# Exploring a nanobody interface with an aspartic protease

The target is a Clan AA aspartic protease from Nitrososphaerota, or possibly one domain of it.

Target sequence: MISEALTIQYKNNLPLVSMGIIDAGSNKKIVVDAHLDFASSKTIIPTYIANDMNLSFAGSDETVTGAGIIHIPYYEVSIEVFGELYESVHVGCLDLPERTPAKALLGRDILDNYRICLDGKRKEIKVLR

Starting nanobody, numbered sequentially along the chain: QVQLVESGGGMVQPGGSLRLSCAASGFTISKSMMSWVRRAPGKGPEWVSTINWFDGETYYADSVKGRFTISRDNAKNTLYLQMNSLKPEDTALYYCARYDRPNIWNLDNAHWGQGTQVTVSS

A model of the two together, with the target as the first chain:
């Protein structure tokens, strides 16, 4: 067990992280940038990833947006982030507004495994387990 | 059978450089998450650096960032650690580690080599 923090540099002055989205059946992987979204219980990916990877449909469920409650599809994937692999994650598929800096959200389904510090003065994300 | 053989350790003065090598056999390093881990006397294992299998993305512990560089040569199936600006606190037995399931936080799931000793002292 290691005790040292993983330090991730901000991207374009924003606390974005790279996450790998993996289809377990094909072992195909796409890496995208994601916002850290502590307000979301679920990780969210853009539509093109589900289509390009032909991901396994895992159902649909309601989600709350600024425009109201909508139904979105969920897919089963593996997520690689913070040097760790998470299997059988059910991610929502929803396209964020065109002007968002990243098109994916890393939610509490993953974030709650870590202690995370955003250091705006150093432009660093510190991650501890 | 998986084998990892580390080499390139030795004695060096503070501020010096060393390049560690890890020759891998029985698997392809470009298809595995690979790390360098070190163990100082009387201490548990400390993660040093990781190179991701898919895209070659690299991660470093804060204590070595800017001084150490992890790399690989896929044709030689060999992992490297270039260590510059060495400090006495870098003194440790350095191991090459392969993960079957990526998790830098839990080294129990890693296959380790025998290690190579690095000693930094005046």
């Amino acid at each position: 067990m290691i005790s040292e923090a993983l330090t991730i540099q901000y991207k374009n002055n924003l606390p974005l992280v790279s996450m790998g989205i993996i289809d377990a059946g094909s072992n195909k992987k796409i890496v995208v940038d994601a916002h850290l979204d502590f307000a979301s219980s679920k990780t969210i990916i853009p539509t093109y990833i589900a289509n390009d990877m032909n991901l396994s449909f895992a159902g649909s469920d309601e989600t709350v947006t600024g425009a109201g409650i909508i139904h979105i599809p969920y897919y089963e994937v593996s997520i690689e982030v913070f040097g760790e692999l998470y299997e059988s994650v059910h991610v929502g598929c929803l396209d964020l507004p065109e002007r968002t800096p990243a098109k994916a959200l890393l939610g509490r389904d993953i974030l709650d495994n870590y202690r995370i510090c955003l250091d705006g003065k150093r432009k660093e994300i510190k991650v501890l387990r | 059978q998986v084998q990892l053989v580390e080499s390139g350790g030795g004695m060096v003065q503070p501020g010096g450089s060393l390049r560690l090598s890890c020759a891998a056999s029985g698997f392809t390093i470009s298809k595995s998450m690979m790390s360098w881990v070190r163990r100082a006397p009387g201490k548990g294992p400390e993660w040093v650096s990781t190179i991701n299998w898919f895209d070659g993305e690299t991660y470093y512990a804060d204590s070595v960032k800017g001084r150490f560089t992890i790399s690989r040569d896929n044709a030689k199936n060999t992992l490297y650690l270039q260590m510059n600006s060495l400090k006495p606190e870098d003194t440790a037995l350095y191991y090459c580690a392969r993960y079957d399931r990526p998790n830098i936080w839990n080294l129990d799931n890693a296959h380790w080599g025998q290690g190579t000793q690095v000693t930094v002292s005046s």

Nothing here was measured: all structures and effects on binding are computed predictions.

## CDR2 and its surroundings

What does the replacement F54L do in the binder's CDR2 loop?

Result: It is predicted to boost binding greatly, giving the best design so far. F54 rests against target K29 and V31, whereas L54 has no lasting contact. However, binder W53 now meets target I22 and hydrogen bonds to target E80, so removing the ring may let the loop settle more favorably.

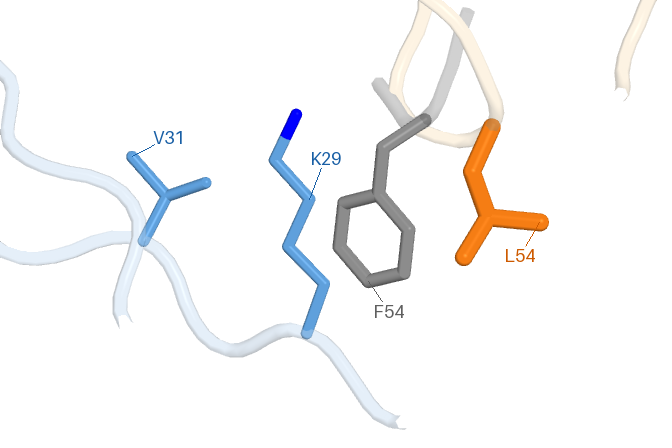
F54L beside target K29 and V31, with the old side chain gray, the new one orange and target residues blue. Dashes in these pictures mark polar contacts in a single prediction; a bond that most other predictions lack is treated as absent in the text.

With L54 in place, what comes of N52S, W53S and D55P?

Result: A boost in binding is predicted, and all three carry forward. Binder positions 52 and 53 give up hydrogen bonds to target E80, and both serines bond to target K29. P55 trades a salt bridge with that lysine for nonpolar contact with it and target V31, while binder E57 reaches target S18. Small side chains may fit this strand more closely.

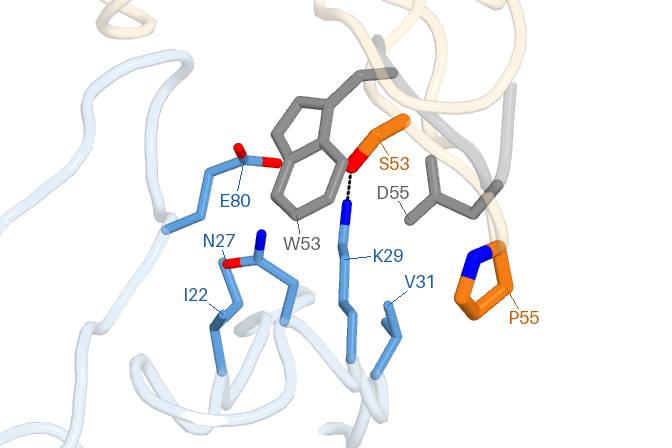
W53S and D55P with target I22, N27, K29, V31 and E80.

How do S53W and P55D fare alongside N106D in CDR3?

Result: This design is predicted to diminish binding sharply. W53 regains target I22, N27 and E80, and D55 recovers its salt bridge to target K29 but lies near the like-charged E80. D106 loses a faint contact with target M1. Charge repulsion or a disturbed CDR3 could be responsible.

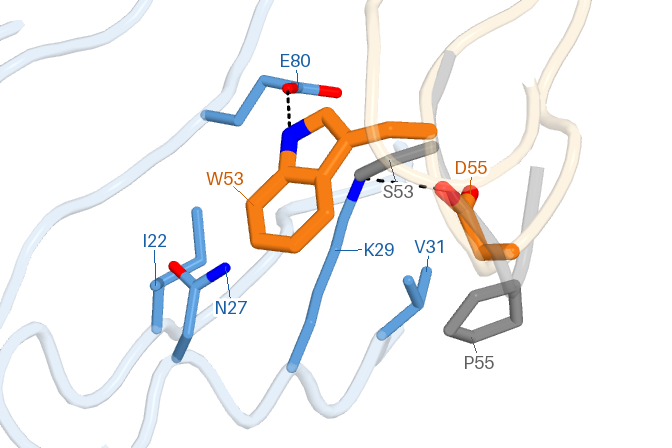
S53W and P55D among target I22, N27, K29, V31 and E80.

## CDR3 and its partners

What if S52N in CDR2 accompanies N103A and W105V in CDR3?

Result: Predicted binding is greatly diminished, and the binder cannot be placed reliably. In the best design so far, W105 lies against target I2, L6, E84, Y114, V127, L128 and R129, and hydrogen bonds to the backbone of target F82. Valine lacks both that reach and the ring NH. This is a plausible cause, although the other replacements also alter contacting residues.

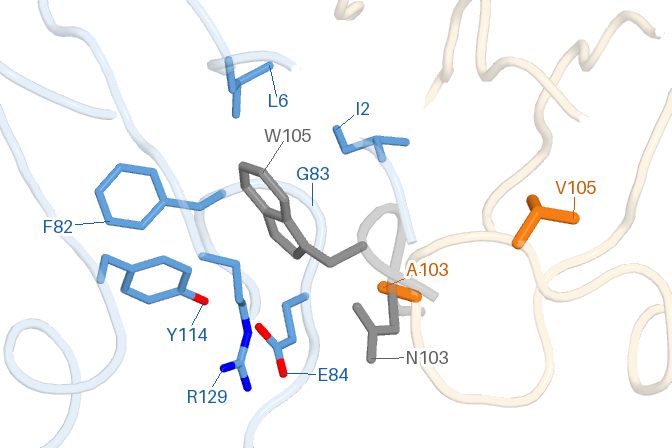
W105V and N103A overlaid on the earlier pose, with target I2, L6, F82, G83, E84, Y114 and R129.

What happens with S52K, Y59L and N103E?

Result: The trio is predicted to diminish binding severely, leaving the pose uncertain. Lysine may be repelled by target K29, which S52 bonds to, and glutamate by target E84, which N103 leans on. Y59L also removes a CDR2 ring from target L6 and G83.

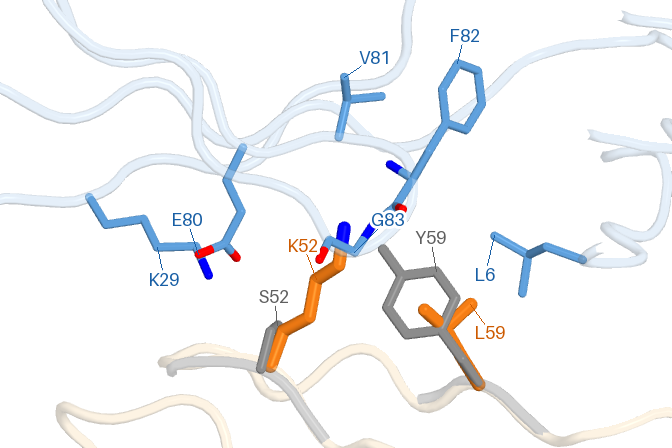
S52K and Y59L overlaid on the earlier pose, with target L6, K29 and E80 through G83.

How does CDR3 respond to N103H, N106F and L107F?

Result: Binding is expected to diminish steeply, and no dependable arrangement emerges. Binder N103 pairs its backbone with target G83, while N106 and L107 only graze target M1. Three new rings might crowd the loop and disrupt that pairing.

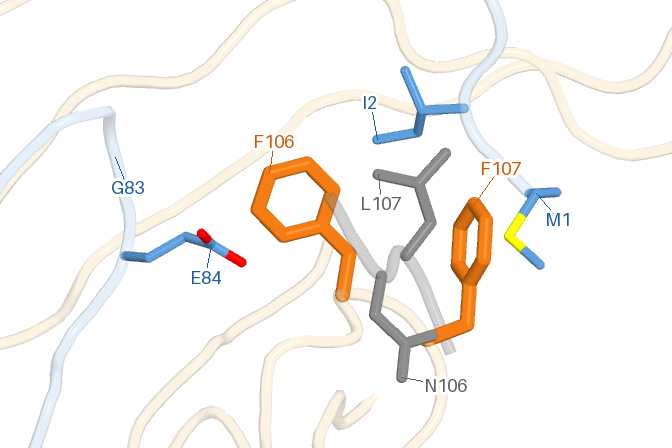
N106F and L107F near target M1, I2, G83 and E84.

What about E57Y in CDR2, combined with N103A and W105Q?

Result: These replacements are predicted to diminish binding greatly, with no trustworthy pose. E57Y alters a hydrogen-bond partner of target S18, and N103A trims the side chain beside target E84. Glutamine at 105 can still donate a hydrogen bond, but probably cannot stand in for tryptophan's broad surface.

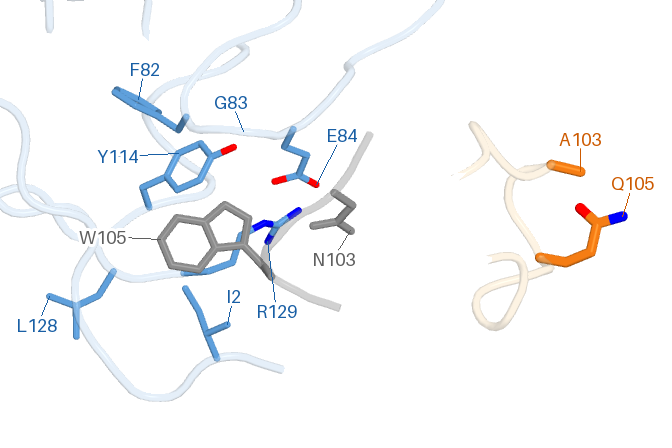
W105Q and N103A overlaid on the earlier pose, with target I2, F82, G83, E84, Y114, L128 and R129.

## The CDR2 tip and neighboring loops

What follows from S32D in CDR1, with L54G and P55D in CDR2?

Result: Predicted binding diminishes. Binder position 32 has no stable contact before or after. G54 loses a light touch on target K29, D55 merely brushes target V31, and binder S52 loses its bond to K29. Swapping out proline while adding glycine may leave the loop too flexible.

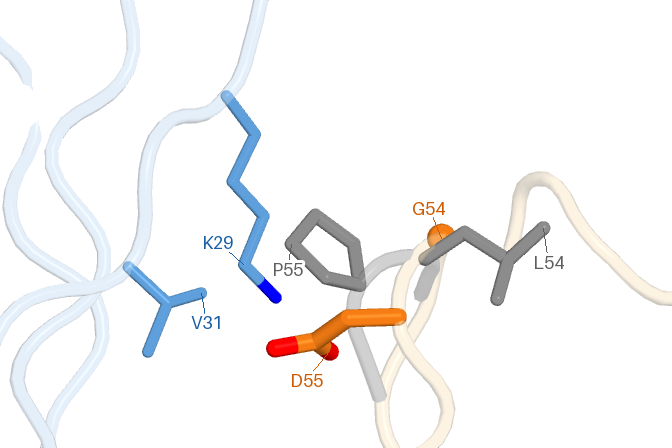
P55D and L54G beside target K29 and V31.

How does CDR2 take S53E, P55W and E57Y?

Result: The combination is predicted to diminish binding strongly. E53 forms a salt bridge with target K29, and binder L54 and R101 gain contacts, but both serines' hydrogen bonds to K29 disappear. W55 finds no steady partner, and Y57 touches target S18 without bonding to it. The gains apparently cannot offset the lost fit.

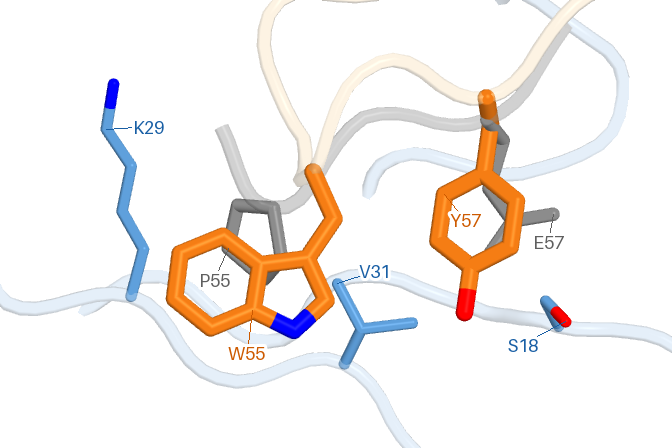
P55W and E57Y with target S18, K29 and V31.

What is the effect of P55F together with P102L and N106L in CDR3?

Result: Modelled binding is much diminished, and the binder's position is unresolved. In the best design so far, P55 sits on target K29 and V31, and P102 pairs its backbone with target L85. Losing both prolines may loosen the loops, though N106L, near target M1, could also matter.

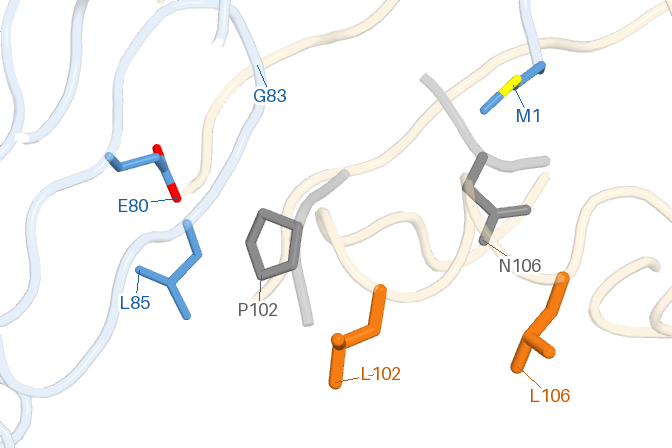
P102L and N106L overlaid on the earlier pose, with target M1, E80, G83 and L85.

Where do L54I and Y59F in CDR2, plus L107Y in CDR3, lead?

Result: They are predicted to boost binding, and this becomes the best design so far. Where L54 only skims target K29, I54 nestles against target S18, M19, V31 and E80. F59 keeps target L6 but leaves G83, and Y107 meets target I2. Binder S53 gains a hydrogen bond to target E80, while S52 and P55 lose their contacts. Binder D62 makes a backbone hydrogen bond with target E4, despite their like charges. Isoleucine's shape may suit this patch, but its contribution is not isolated.

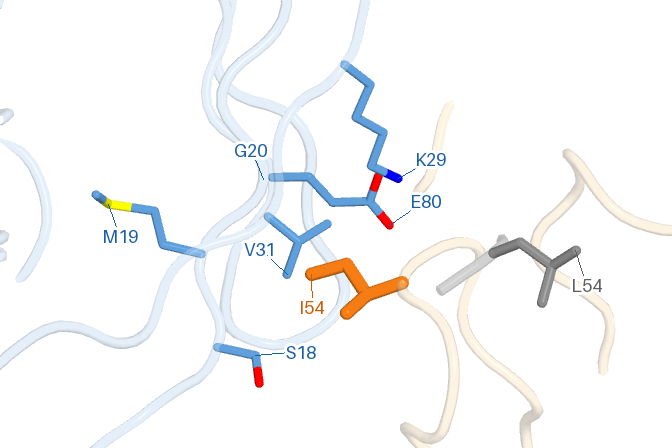
L54I, with the old binder overlaid on the new pose, among target S18, M19, G20, K29, V31 and E80.

From this design, what do S53D, F59V and R101D do?

Result: Binding is predicted to diminish drastically, without a reliable pose. S53D puts a negative charge by target E80, and R101D reverses the charge that pairs with target E87. Both invite repulsion, while F59V probably covers less of target L6.

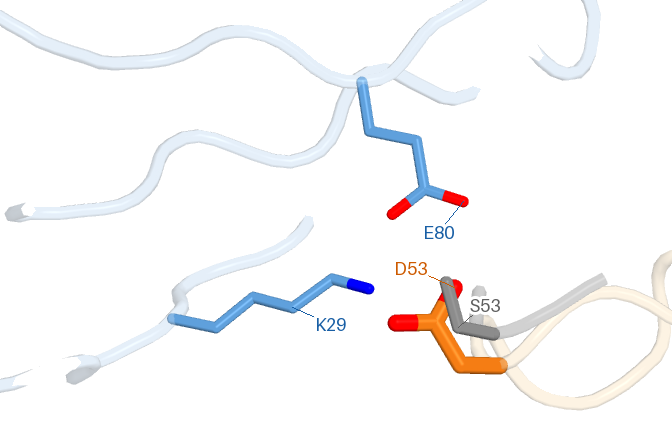
S53D overlaid on the earlier pose, with target K29 and E80.

What does I54G do alone?

Result: It is predicted to diminish binding. Glycine gives up the contacts with target S18, M19, V31 and E80, and binder S53 loses its bond to E80. Framework residue D62 gains bonds to target T7 and K126, but these appear not to compensate. The comparison suggests that isoleucine's side chain helps, by filling space or steadying the loop.

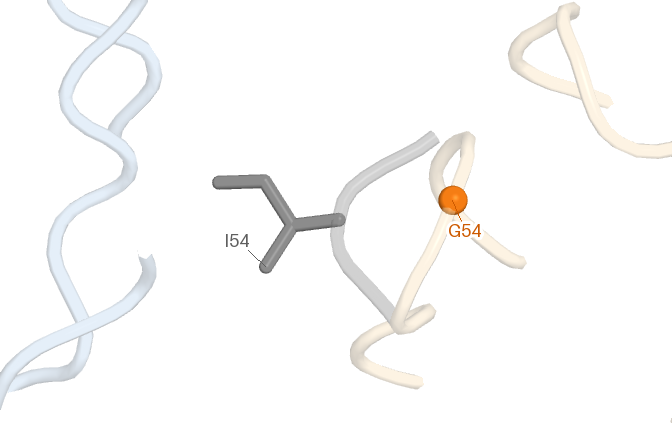
I54G, with the old binder overlaid on the new pose.

And I54V with F59M and N103L?

Result: Computed binding diminishes greatly, and the placement is uncertain. Valine shortens the side chain facing target M19 and V31, and methionine replaces the ring on target L6. Leucine at 103 might disturb the backbone pairing with target G83. Every design replacing N103 fares badly, although none replaces it alone.

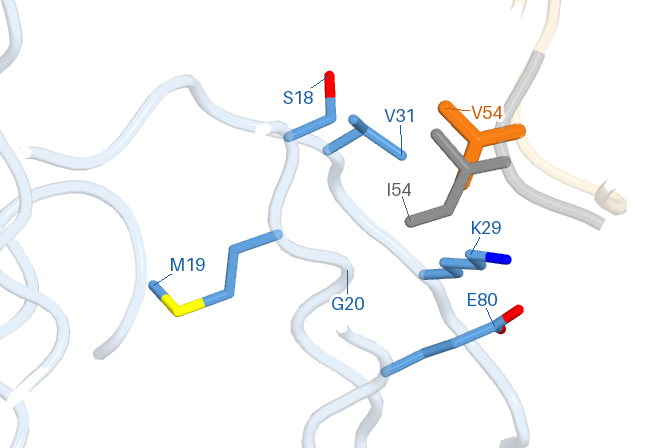
I54V overlaid on the earlier pose, with target S18, M19, G20, K29, V31 and E80.

## The flanks of CDR3

What happens with N106M by itself?

Result: This replacement is predicted to diminish binding sharply, with no convincing pose. Binder N106 touches only target M1, so its contacts do not explain so large an effect. Asparagine may help shape the loop next to binder W105.

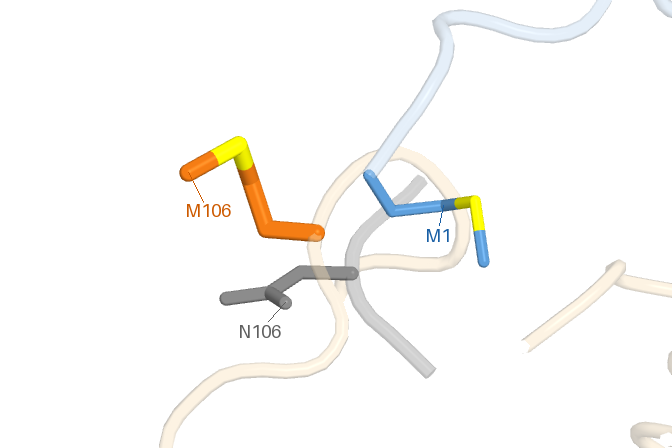
N106M beside target M1.

How does M33H in CDR1 fare with R101Y and Y107Q?

Result: Expected binding is severely diminished, and no clear pose is found. Tyrosine cannot reproduce the salt bridge from binder R101 to target E87. The other replacements put more polar groups where M33 meets target G83 and Y107 meets target I2, so any of the three could contribute.

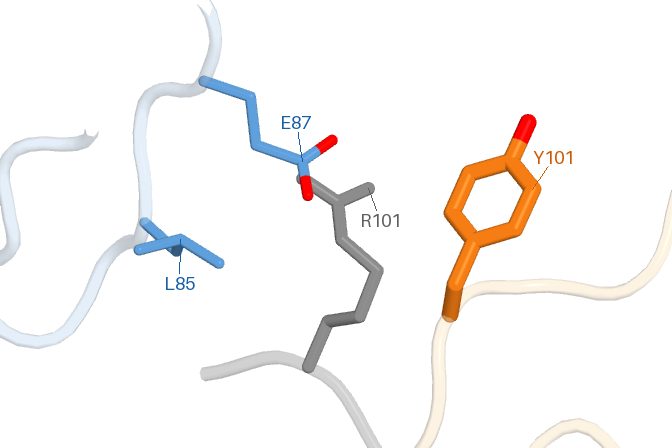
R101Y overlaid on the earlier pose, with target L85 and E87.

What if Y107W joins S53T and I54R in CDR2?

Result: The design is predicted to diminish binding greatly, and its contacts cannot be read with confidence. Arginine brings a long, charged side chain to isoleucine's site near target K29, which may be unfavorable. Threonine's extra methyl could hinder the bonds to target K29 and E80, and tryptophan could crowd target I2.

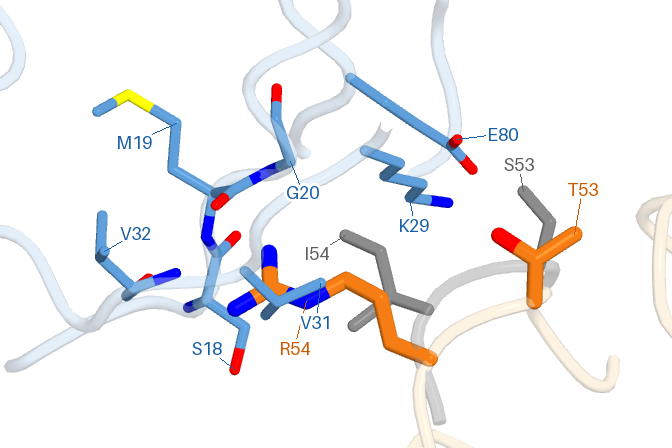
I54R and S53T overlaid on the earlier pose, with target S18, M19, G20, K29, V31, V32 and E80.

## The whole interface

The best design overall carries N52S, W53S, F54I, D55P, Y59F and L107Y. Together they are predicted to boost binding greatly over the start, with a confidently modelled interface.

Final sequence: QVQLVESGGGMVQPGGSLRLSCAASGFTISKSMMSWVRRAPGKGPEWVSTISSIPGETFYADSVKGRFTISRDNAKNTLYLQMNSLKPEDTALYYCARYDRPNIWNYDNAHWGQGTQVTVSS

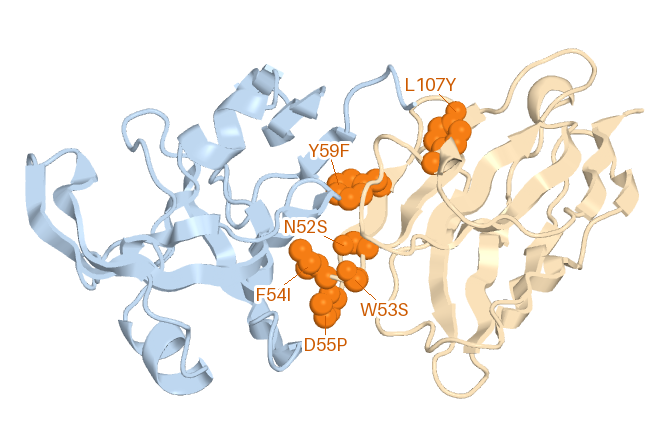
The final complex, with the target pale blue, the binder pale orange and side chains that differ from the start as orange spheres.

What does this target want from a binder?

The predictions favor keeping the core of CDR3. That means a positive R101 for target E87, backbone pairing from P102, N103 and I104 to target L85 and G83, and the large W105 ring against target I2, L6, Y114 and the C-terminal residues. They also favor N106, the only one of these positions tested alone.

In CDR2 they favor a branched, nonpolar isoleucine at 54 against target S18, M19, V31 and E80. Support for small serines at 52 and 53, proline at 55, and rings at binder 59 and 107 facing target L6 and I2 comes only from combined replacements.

The predictions argue against phenylalanine or glycine at 54 and methionine at 106. Less directly, they discourage shrinking W105, replacing N103, or placing acidic side chains near target E80, E84 and E87.